# Mutations in a nanobody directed at HypA

The target is the hydrogenase maturation factor HypA, a protein that helps deliver nickel to hydrogenases. The site is largely helical, spanning the N-terminal helix, a second helix and the loops beside them.

Target sequence: MHELGVVFRIIDDLTELGKENEIEKIHTVTLQLGEVSGVVPSLLTDAWKWAADRTELMKGAELIIETLPAVTYCEDCKCEYETVAHGKICPNCGSEHTYLLRGNEFLIKEISAT

Starting nanobody (VHH): QVQLQESGGGLVQAGGSLRLSCAASGYTGIFTAMAWYRQAPGKEREFVAAISKDGTTDYADSVKGRFTISRDNAKNTVYLQMNSLKPEDTAVYYCAAWDAGGLYAKRYWGQGTQVTVSS

Structure prediction before any mutation:
């Protein structure tokens, strides 16, 4: 499950943040997740619960997922377009000379902690 | 000093089997979880399987039904039985261990062992 790999990276990052700021408990984590990251939000939440409940810092913490839209760039007509709606074929000119500009990553947006 | 050492990698024909082992030294407790990751040339490291100290397991979809993770808590050793191997399983396999005994969990990594599956 690719989602556990993502969750372990999140836990490692939050653990380091907790050390740096002397945080004792994390209650919520808001994650911005690219819509073409290959990560399924419901499976990510399940994997989060499994892993987070095994840590003192994060047990019981809620994962809040905000989906980020994916954007593709067309090299021929130099336009940006929504990746999920159109895929690799540019809707403006029909070109296949396109690449993903953003939407395959994730970011920790914010946490609530004490 | 905690150290993880993988063993059992090698060259095998497609359809064959290998058993990987990863032994921890410098740690006297029982790790909260242990896991296997792999990294093929030109690809990002990917999750393969995990097992908690209470025996709960999880697998990547690509290996489910073919690979089995197990652990020996007394030895702090994790195993990966890999059956029905395919050329796409070719990668460096990394052992990881997770100690959540304190406020801040610690993650340890092994050096990796090469698995090559010939067609």
């Amino acid at each position: 499950m690719h989602e556990l790999g993502v969750v372990f990276r999140i836990i490692d990052d939050l653990t380091e943040l907790g050390k740096e700021n002397e945080i004792e408990k994390i209650h919520t984590v808001t994650l911005q997740l690219g819509e073409v990251s290959g990560v399924v939000p419901s499976l990510l939440t399940d994997a989060w619960k499994w892993a987070a409940d095994r840590t003192e810092l994060m047990k019981g913490a809620e994962l809040i997922i905000e989906t980020l839209p994916a954007v593709t760039y067309c090299e021929d007509c130099k336009c940006e377009y929504e990746t999920v709606a159109h895929g690799k074929i540019c809707p403006n000119c029909g070109s296949e000379h396109t690449y993903l500009l953003r939407g395959n990553e994730f970011l920790i947006k914010e946490i609530s902690a004490t | 000093q905690v150290q993880l050492q993988e063993s059992g990698g090698g060259l095998v024909q497609a359809g064959g089997s290998l058993r990987l082992s990863c032994a921890a030294s410098g740690y006297t407790g029982i790790f909260t979880a242990m896991a296997w990751y792999r990294q093929a040339p030109g690809k990002e490291r990917e999750f393969v399987a995990a097992i908690s100290k209470d025996g709960t397991t999880d697998y990547a979809d690509s290996v489910k039904g073919r690979f089995t993770i197990s652990r020996d808590n007394a030895k702090n050793t994790v195993y990966l039985q890999m059956n029905s191997l395919k050329p796409e399983d070719t990668a460096v396999y990394y052992c990881a261990a997770w100690d959540a005994g304190g406020l801040y969990a610690k993650r340890y990594w092994g050096q990796g062992t090469q698995v090559t599956v010939s067609s």

All structures and effects on binding described here are computed estimates, not measurements. Numbering is sequential along each chain and follows no antibody scheme. Each candidate is made from, and compared with, the best design so far, called the reference.

## Ala100Leu

The Ala100Leu mutation in CDR3 is predicted to be strongly beneficial. Alanine rests against target Thr55, whereas leucine reaches target Phe8, Ile11, Ala51 and Arg54, and its backbone hydrogen-bonds to Thr55. The larger nonpolar side chain probably fills space between the two helices. This candidate becomes the reference.

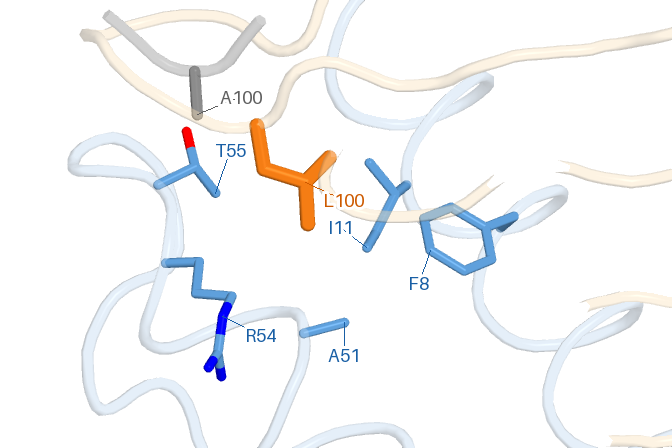
Ala100Leu, with the old side chain in gray, the new one in orange, and target Phe8, Ile11, Ala51, Arg54 and Thr55 in blue. Here and below, any dashes link polar atoms that lie close in one sampled model; the text counts only contacts that most of the models share.

## Asp58Gly

With Asp58Gly in CDR2, the binder is expected to bind less tightly. Aspartate hydrogen-bonds to the backbone of target His2, Glu3 and Leu4, while glycine only grazes target Met1 and Leu4. A carboxylate suits the exposed amides at the start of a helix, which may outweigh repulsion from Glu3. Asp58 stays.

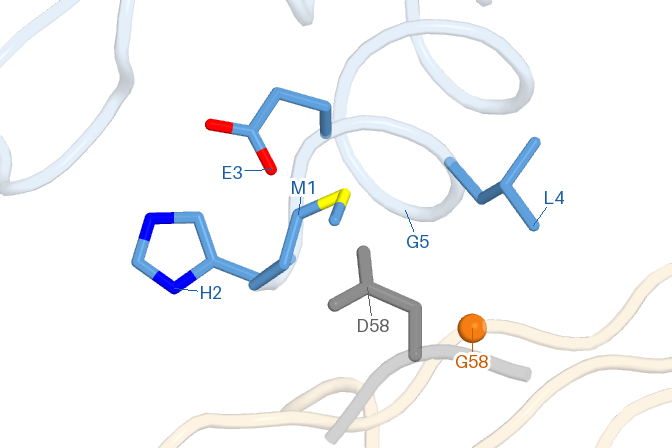
Asp58Gly beside target Met1, His2, Glu3, Leu4 and Gly5.

## Leu103Lys

In the Leu103Lys variant, the binder's modelled hold on the target is essentially unchanged. This CDR3 position loses its packing against target Glu24 and Leu57 but keeps its backbone hydrogen bonds to target Thr55 and Leu57, suggesting that the main chain matters more here. The reference keeps leucine.

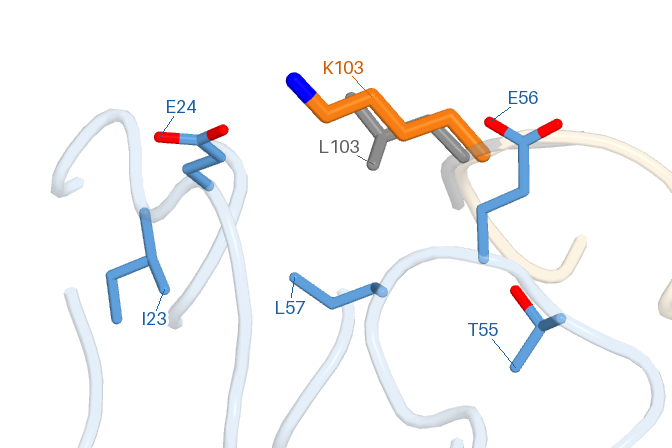
Leu103Lys near target Glu24, Thr55, Glu56 and Leu57.

## Arg107Trp

The computed effect of Arg107Trp in CDR3 is strongly detrimental. Tryptophan still lies against target Asp12 but cannot replace arginine's salt bridge, and binder Trp98 loses its hydrogen bond to the same aspartate. Depriving this charge of two polar partners plausibly explains the cost. Arg107 is retained.

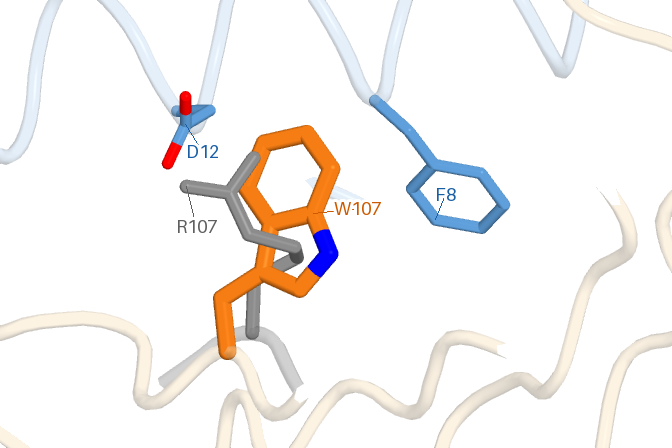
Arg107Trp with target Phe8 and Asp12.

## Tyr104Asp

With Tyr104Asp in CDR3, the binder is expected to bind far less tightly. Tyrosine lies against target Thr15, Gly18, Lys19 and Leu57 and hydrogen-bonds to the backbone of target Gly18 and Ile23. The variant cannot be placed reliably on HypA, so its contacts are unknown, although a short, charged side chain seems a poor substitute for the ring. The reference stands.

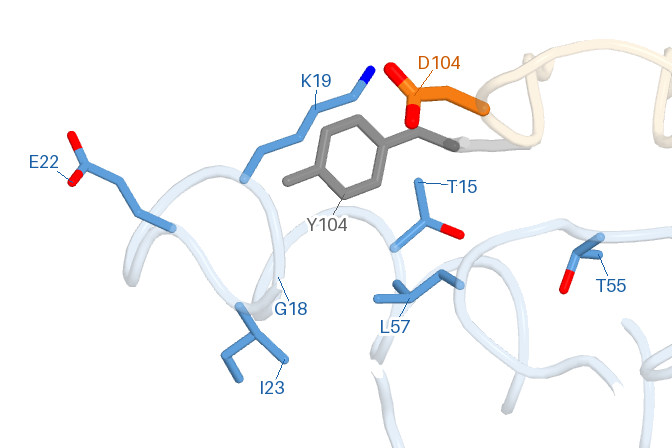
Tyr104Asp with target Thr15, Gly18, Lys19, Ile23 and Leu57.

## Leu103Arg and Ala105Val

In the variant carrying Leu103Arg and Ala105Val, the predicted hold is much weaker. Arginine hydrogen-bonds to the backbone of target Ile23 and Glu24, but the position's main-chain bonds to target Thr55 and Leu57 disappear. Valine presses against target Ile11 and Thr15, which alanine only brushes. Either mutation could displace CDR3, and their effects cannot be separated. Neither is kept.

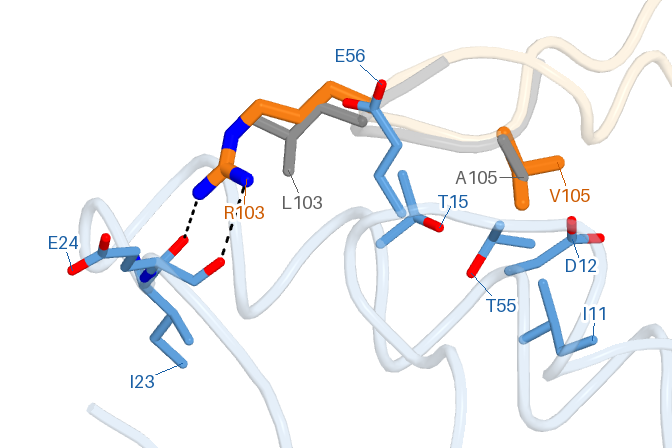
Leu103Arg and Ala105Val among target Ile11, Thr15, Ile23, Glu24 and Thr55.

## Tyr59Pro and Gly102Ser

Together, Tyr59Pro and Gly102Ser are predicted to be inconsequential. Position 59 in CDR2 only skims the target's N-terminus with either residue. In CDR3, serine keeps glycine's backbone hydrogen bond to target Thr55 but loses the one to target Glu56, and binder Leu100 loses its bond to Thr55. These losses appear tolerable, but the pair is not carried forward.

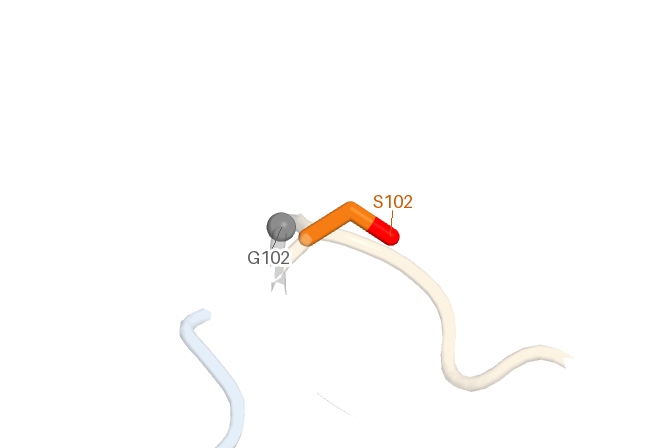
Gly102Ser, with no target residue close enough to be drawn.

## Asp54Ser and Leu100Gly

With Asp54Ser and Leu100Gly, the binder is expected to bind far less tightly. Binder Asp54 in CDR2 normally forms a salt bridge with target Arg54 and a hydrogen bond with target Trp50. Without these and the Leu100 packing, the nanobody adopts a different pose, with the serine bonding to target Glu96 and the glycine near target Cys93. Losing two anchors at once may be the cause, and both mutations are dropped.

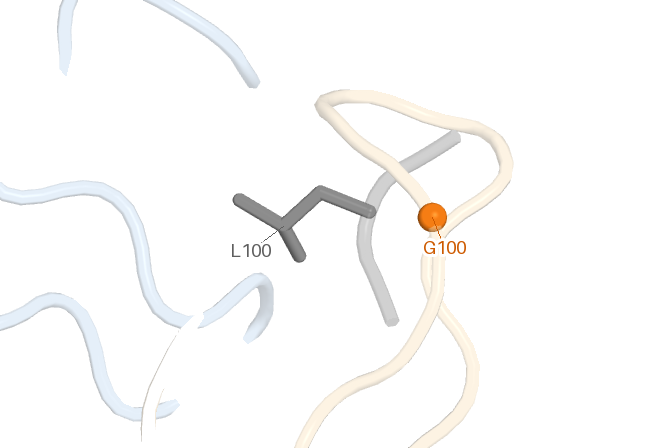
Leu100Gly, with the old binder laid onto the new pose and no target residue close enough to be drawn.

## Ser52Thr

In the Ser52Thr variant, the modelled hold is stronger. Both residues sit against target Trp50 from CDR2, and elsewhere binder Leu100 loses contact with target Ile11, so the contacts do not explain the gain. Threonine's extra methyl group may improve the fit or steady the loop. This candidate becomes the reference, carrying Leu100 and Thr52.

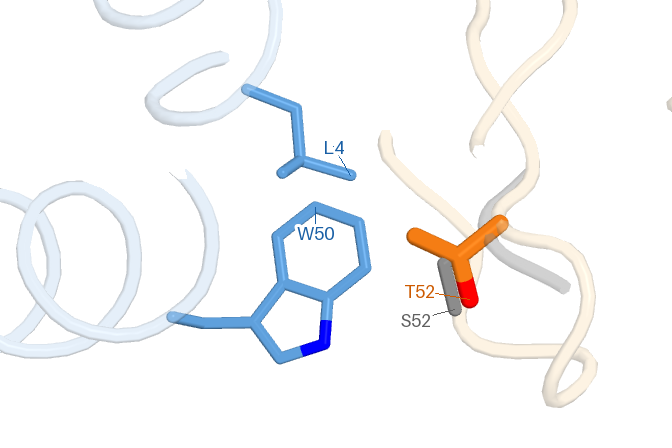
Ser52Thr beside target Leu4 and Trp50.

## Tyr104Arg

The prediction for Tyr104Arg is detrimental. Arginine retains only the contact with target Lys19, giving up tyrosine's other packing and both hydrogen bonds to the target backbone. Neighbouring binder Leu103 also comes away from target Glu24 and Leu57. A flexible, charged chain probably fills this site less well than the ring, and Tyr104 stays.

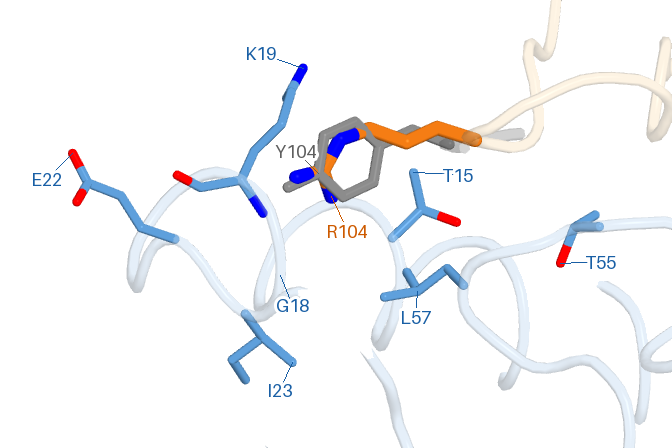
Tyr104Arg with target Thr15, Gly18, Lys19, Ile23 and Leu57.

## Tyr104Leu

With Tyr104Leu, the binder is expected to bind less tightly. Leucine preserves packing against target Thr15, Lys19 and Leu57 but has no hydroxyl to bond to the backbone of target Gly18 and Ile23. Nonpolar contact alone appears insufficient to replace tyrosine, so the reference is unchanged.

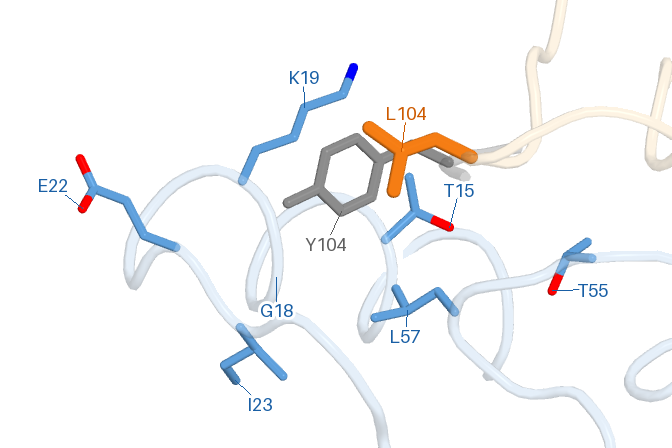
Tyr104Leu with target Thr15, Gly18, Lys19, Ile23 and Leu57.

## Asp58Thr

In the Asp58Thr variant, the computed hold is much weaker. Threonine still touches target Leu4, but a hydrogen bond to the backbone of target Met1 replaces those to Glu3 and Leu4. As with glycine, the likely cost is the missing carboxylate at the start of the helix, though the contacts leave the larger penalty unexplained. Asp58 is retained.

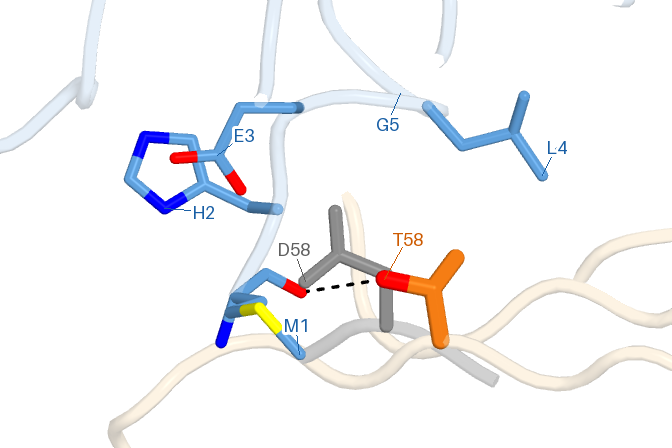
Asp58Thr beside target Met1, His2, Glu3, Leu4 and Gly5.

## Trp98Leu

The Trp98Leu mutation in CDR3 is predicted to be detrimental. Leucine keeps the contact with target Phe8 but loses the hydrogen bond to target Asp12. Tryptophan probably suits this spot because its indole offers both a broad nonpolar face and a hydrogen-bond donor. It remains in the reference.

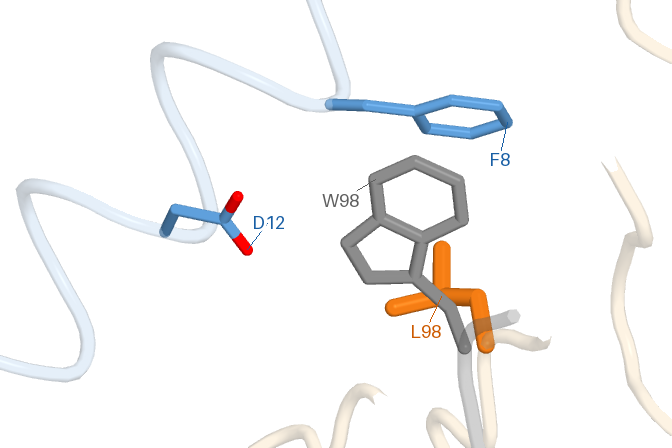
Trp98Leu with target Phe8 and Asp12.

## Leu100Ser

With Leu100Ser, weaker binding is expected. Serine hydrogen-bonds to the backbone of target Arg54 but forfeits leucine's packing against that residue and target Ala51. Backbone bonds from binder positions 100, 102 and 103 to target Thr55 also vanish, suggesting that leucine helps seat this stretch of CDR3. Leu100 stays.

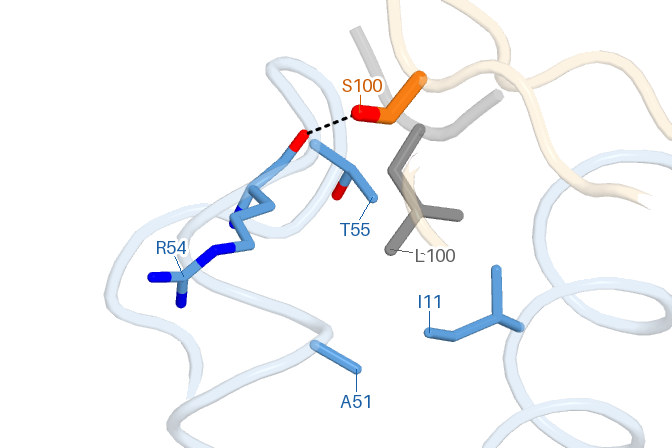
Leu100Ser among target Ile11, Ala51, Arg54 and Thr55.

## Leu103Met

In the Leu103Met variant, the predicted hold is about the same. Like leucine, methionine lies against target Glu24, Glu56 and Leu57 and keeps the main-chain bond with Leu57, although the bond to target Thr55 is lost. Together with the lysine result, this suggests some tolerance for long side chains here. The reference keeps leucine.

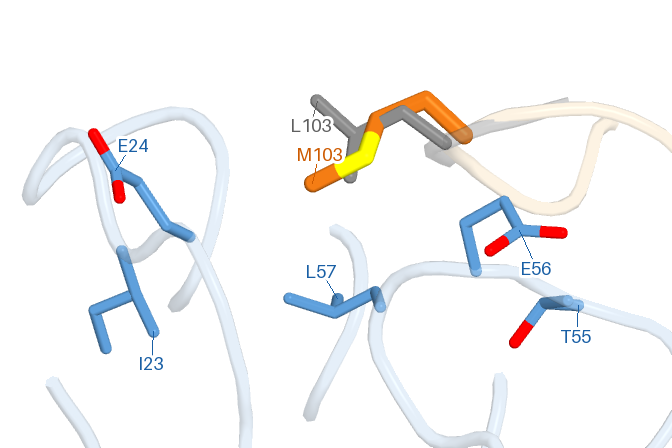
Leu103Met near target Glu24, Thr55, Glu56 and Leu57.

## Asp54Asn and Tyr104Met

The computed effect of Asp54Asn with Tyr104Met is detrimental. Neutral asparagine loses the salt bridge to target Arg54 and finds no lasting partner. Methionine packs against the same four target residues as tyrosine but lacks its hydrogen bonds. Either polar loss could contribute, and neither mutation is kept.

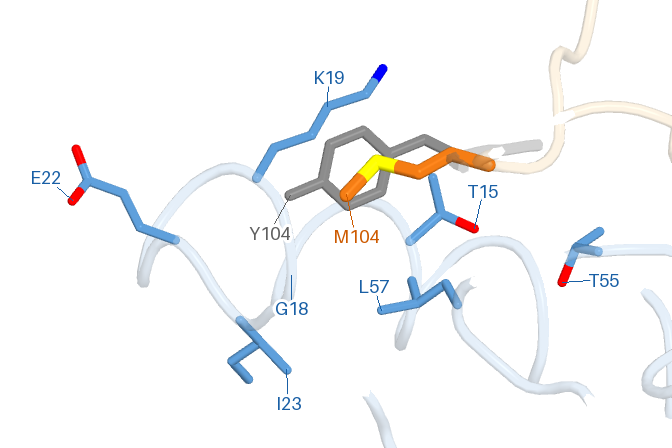
Tyr104Met with target Thr15, Gly18, Lys19, Ile23 and Leu57.

## Thr52Ala

With Thr52Ala, the binder is expected to bind less tightly. Alanine still touches target Trp50, so the contacts offer no clear explanation. Because threonine ranks above both serine and alanine, its larger, branched side chain may fit more snugly. Thr52 is retained.

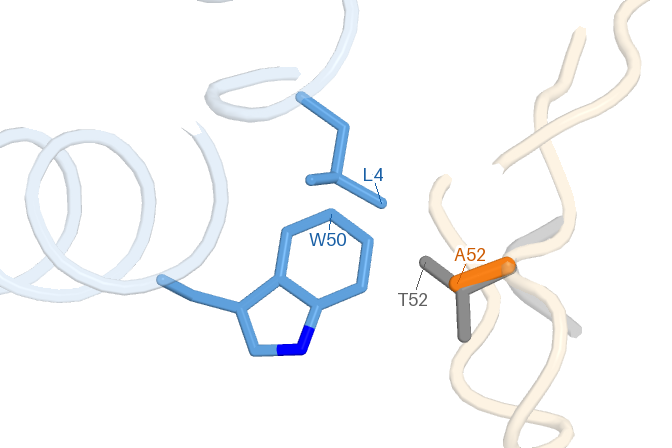
Thr52Ala beside target Leu4 and Trp50.

## Thr32Asp and Lys53Asp

In the variant carrying Thr32Asp and Lys53Asp, the modelled hold is stronger. Position 32 in CDR1 stays against target Trp50 and gains a salt bridge to target Arg54. In CDR2, Asp53 replaces a lysine with no consistent target contact and pairs with the same arginine. Better charge complementarity is the likely reason, although neither mutation can be credited alone. Both are carried forward.

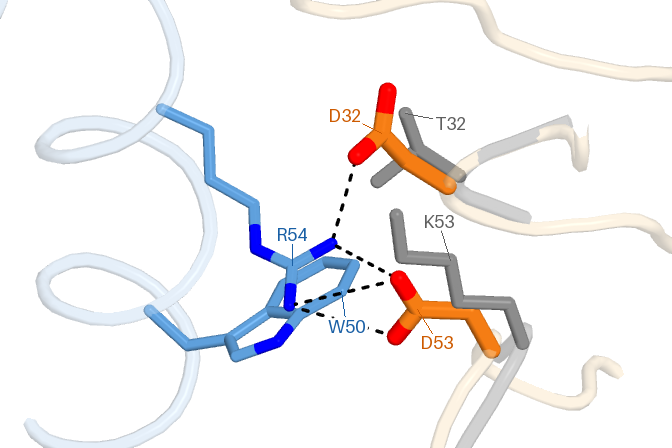
Thr32Asp and Lys53Asp with target Trp50 and Arg54.

## Thr32Asp, Ser52Thr, Lys53Asp and Ala100Leu combined

The best design overall carries these four mutations. It ranks far above the starting nanobody in predicted binding, and its interface is modelled with confidence.

Final sequence: QVQLQESGGGLVQAGGSLRLSCAASGYTGIFDAMAWYRQAPGKEREFVAAITDDGTTDYADSVKGRFTISRDNAKNTVYLQMNSLKPEDTAVYYCAAWDLGGLYAKRYWGQGTQVTVSS

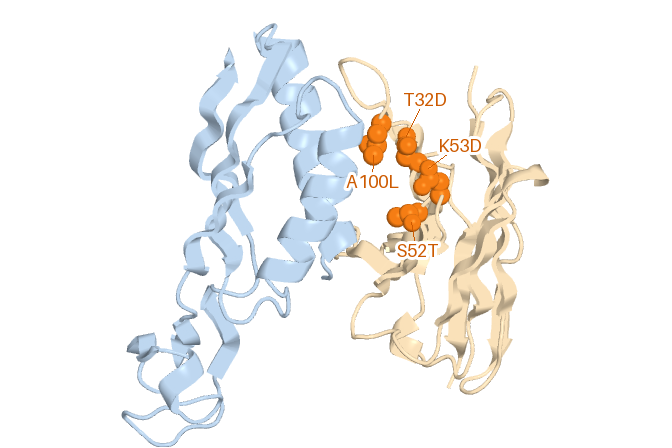
The whole final complex, with HypA in pale blue, the nanobody in pale orange and the side chains that differ from the start as orange spheres.

## What the predictions favor against HypA

In CDR3, the predictions favor a sizeable nonpolar residue, leucine, at position 100 against target Trp50, Ala51 and Arg54. Tyrosine is preferred at 104, where it combines packing with hydrogen bonds to the target backbone. Binder Trp98 and Arg107 supply a hydrogen-bond donor and a positive charge for target Asp12, with the tryptophan also covering target Phe8. Binder position 103 accepts leucine, lysine or methionine, all of which preserve the main-chain bond with target Leu57.

In the other loops, the predictions favor aspartates at binder positions 32, 53 and 54 around target Arg54, threonine at 52 against target Trp50, and aspartate at 58 facing the start of the target's first helix.

They disfavor small residues at binder position 100, serine or alanine at 52, and replacements that remove the hydrogen bonds or salt bridge made at 58, 98, 104 or 107, even when packing survives. The pairing of Leu103Arg with Ala105Val is also best avoided.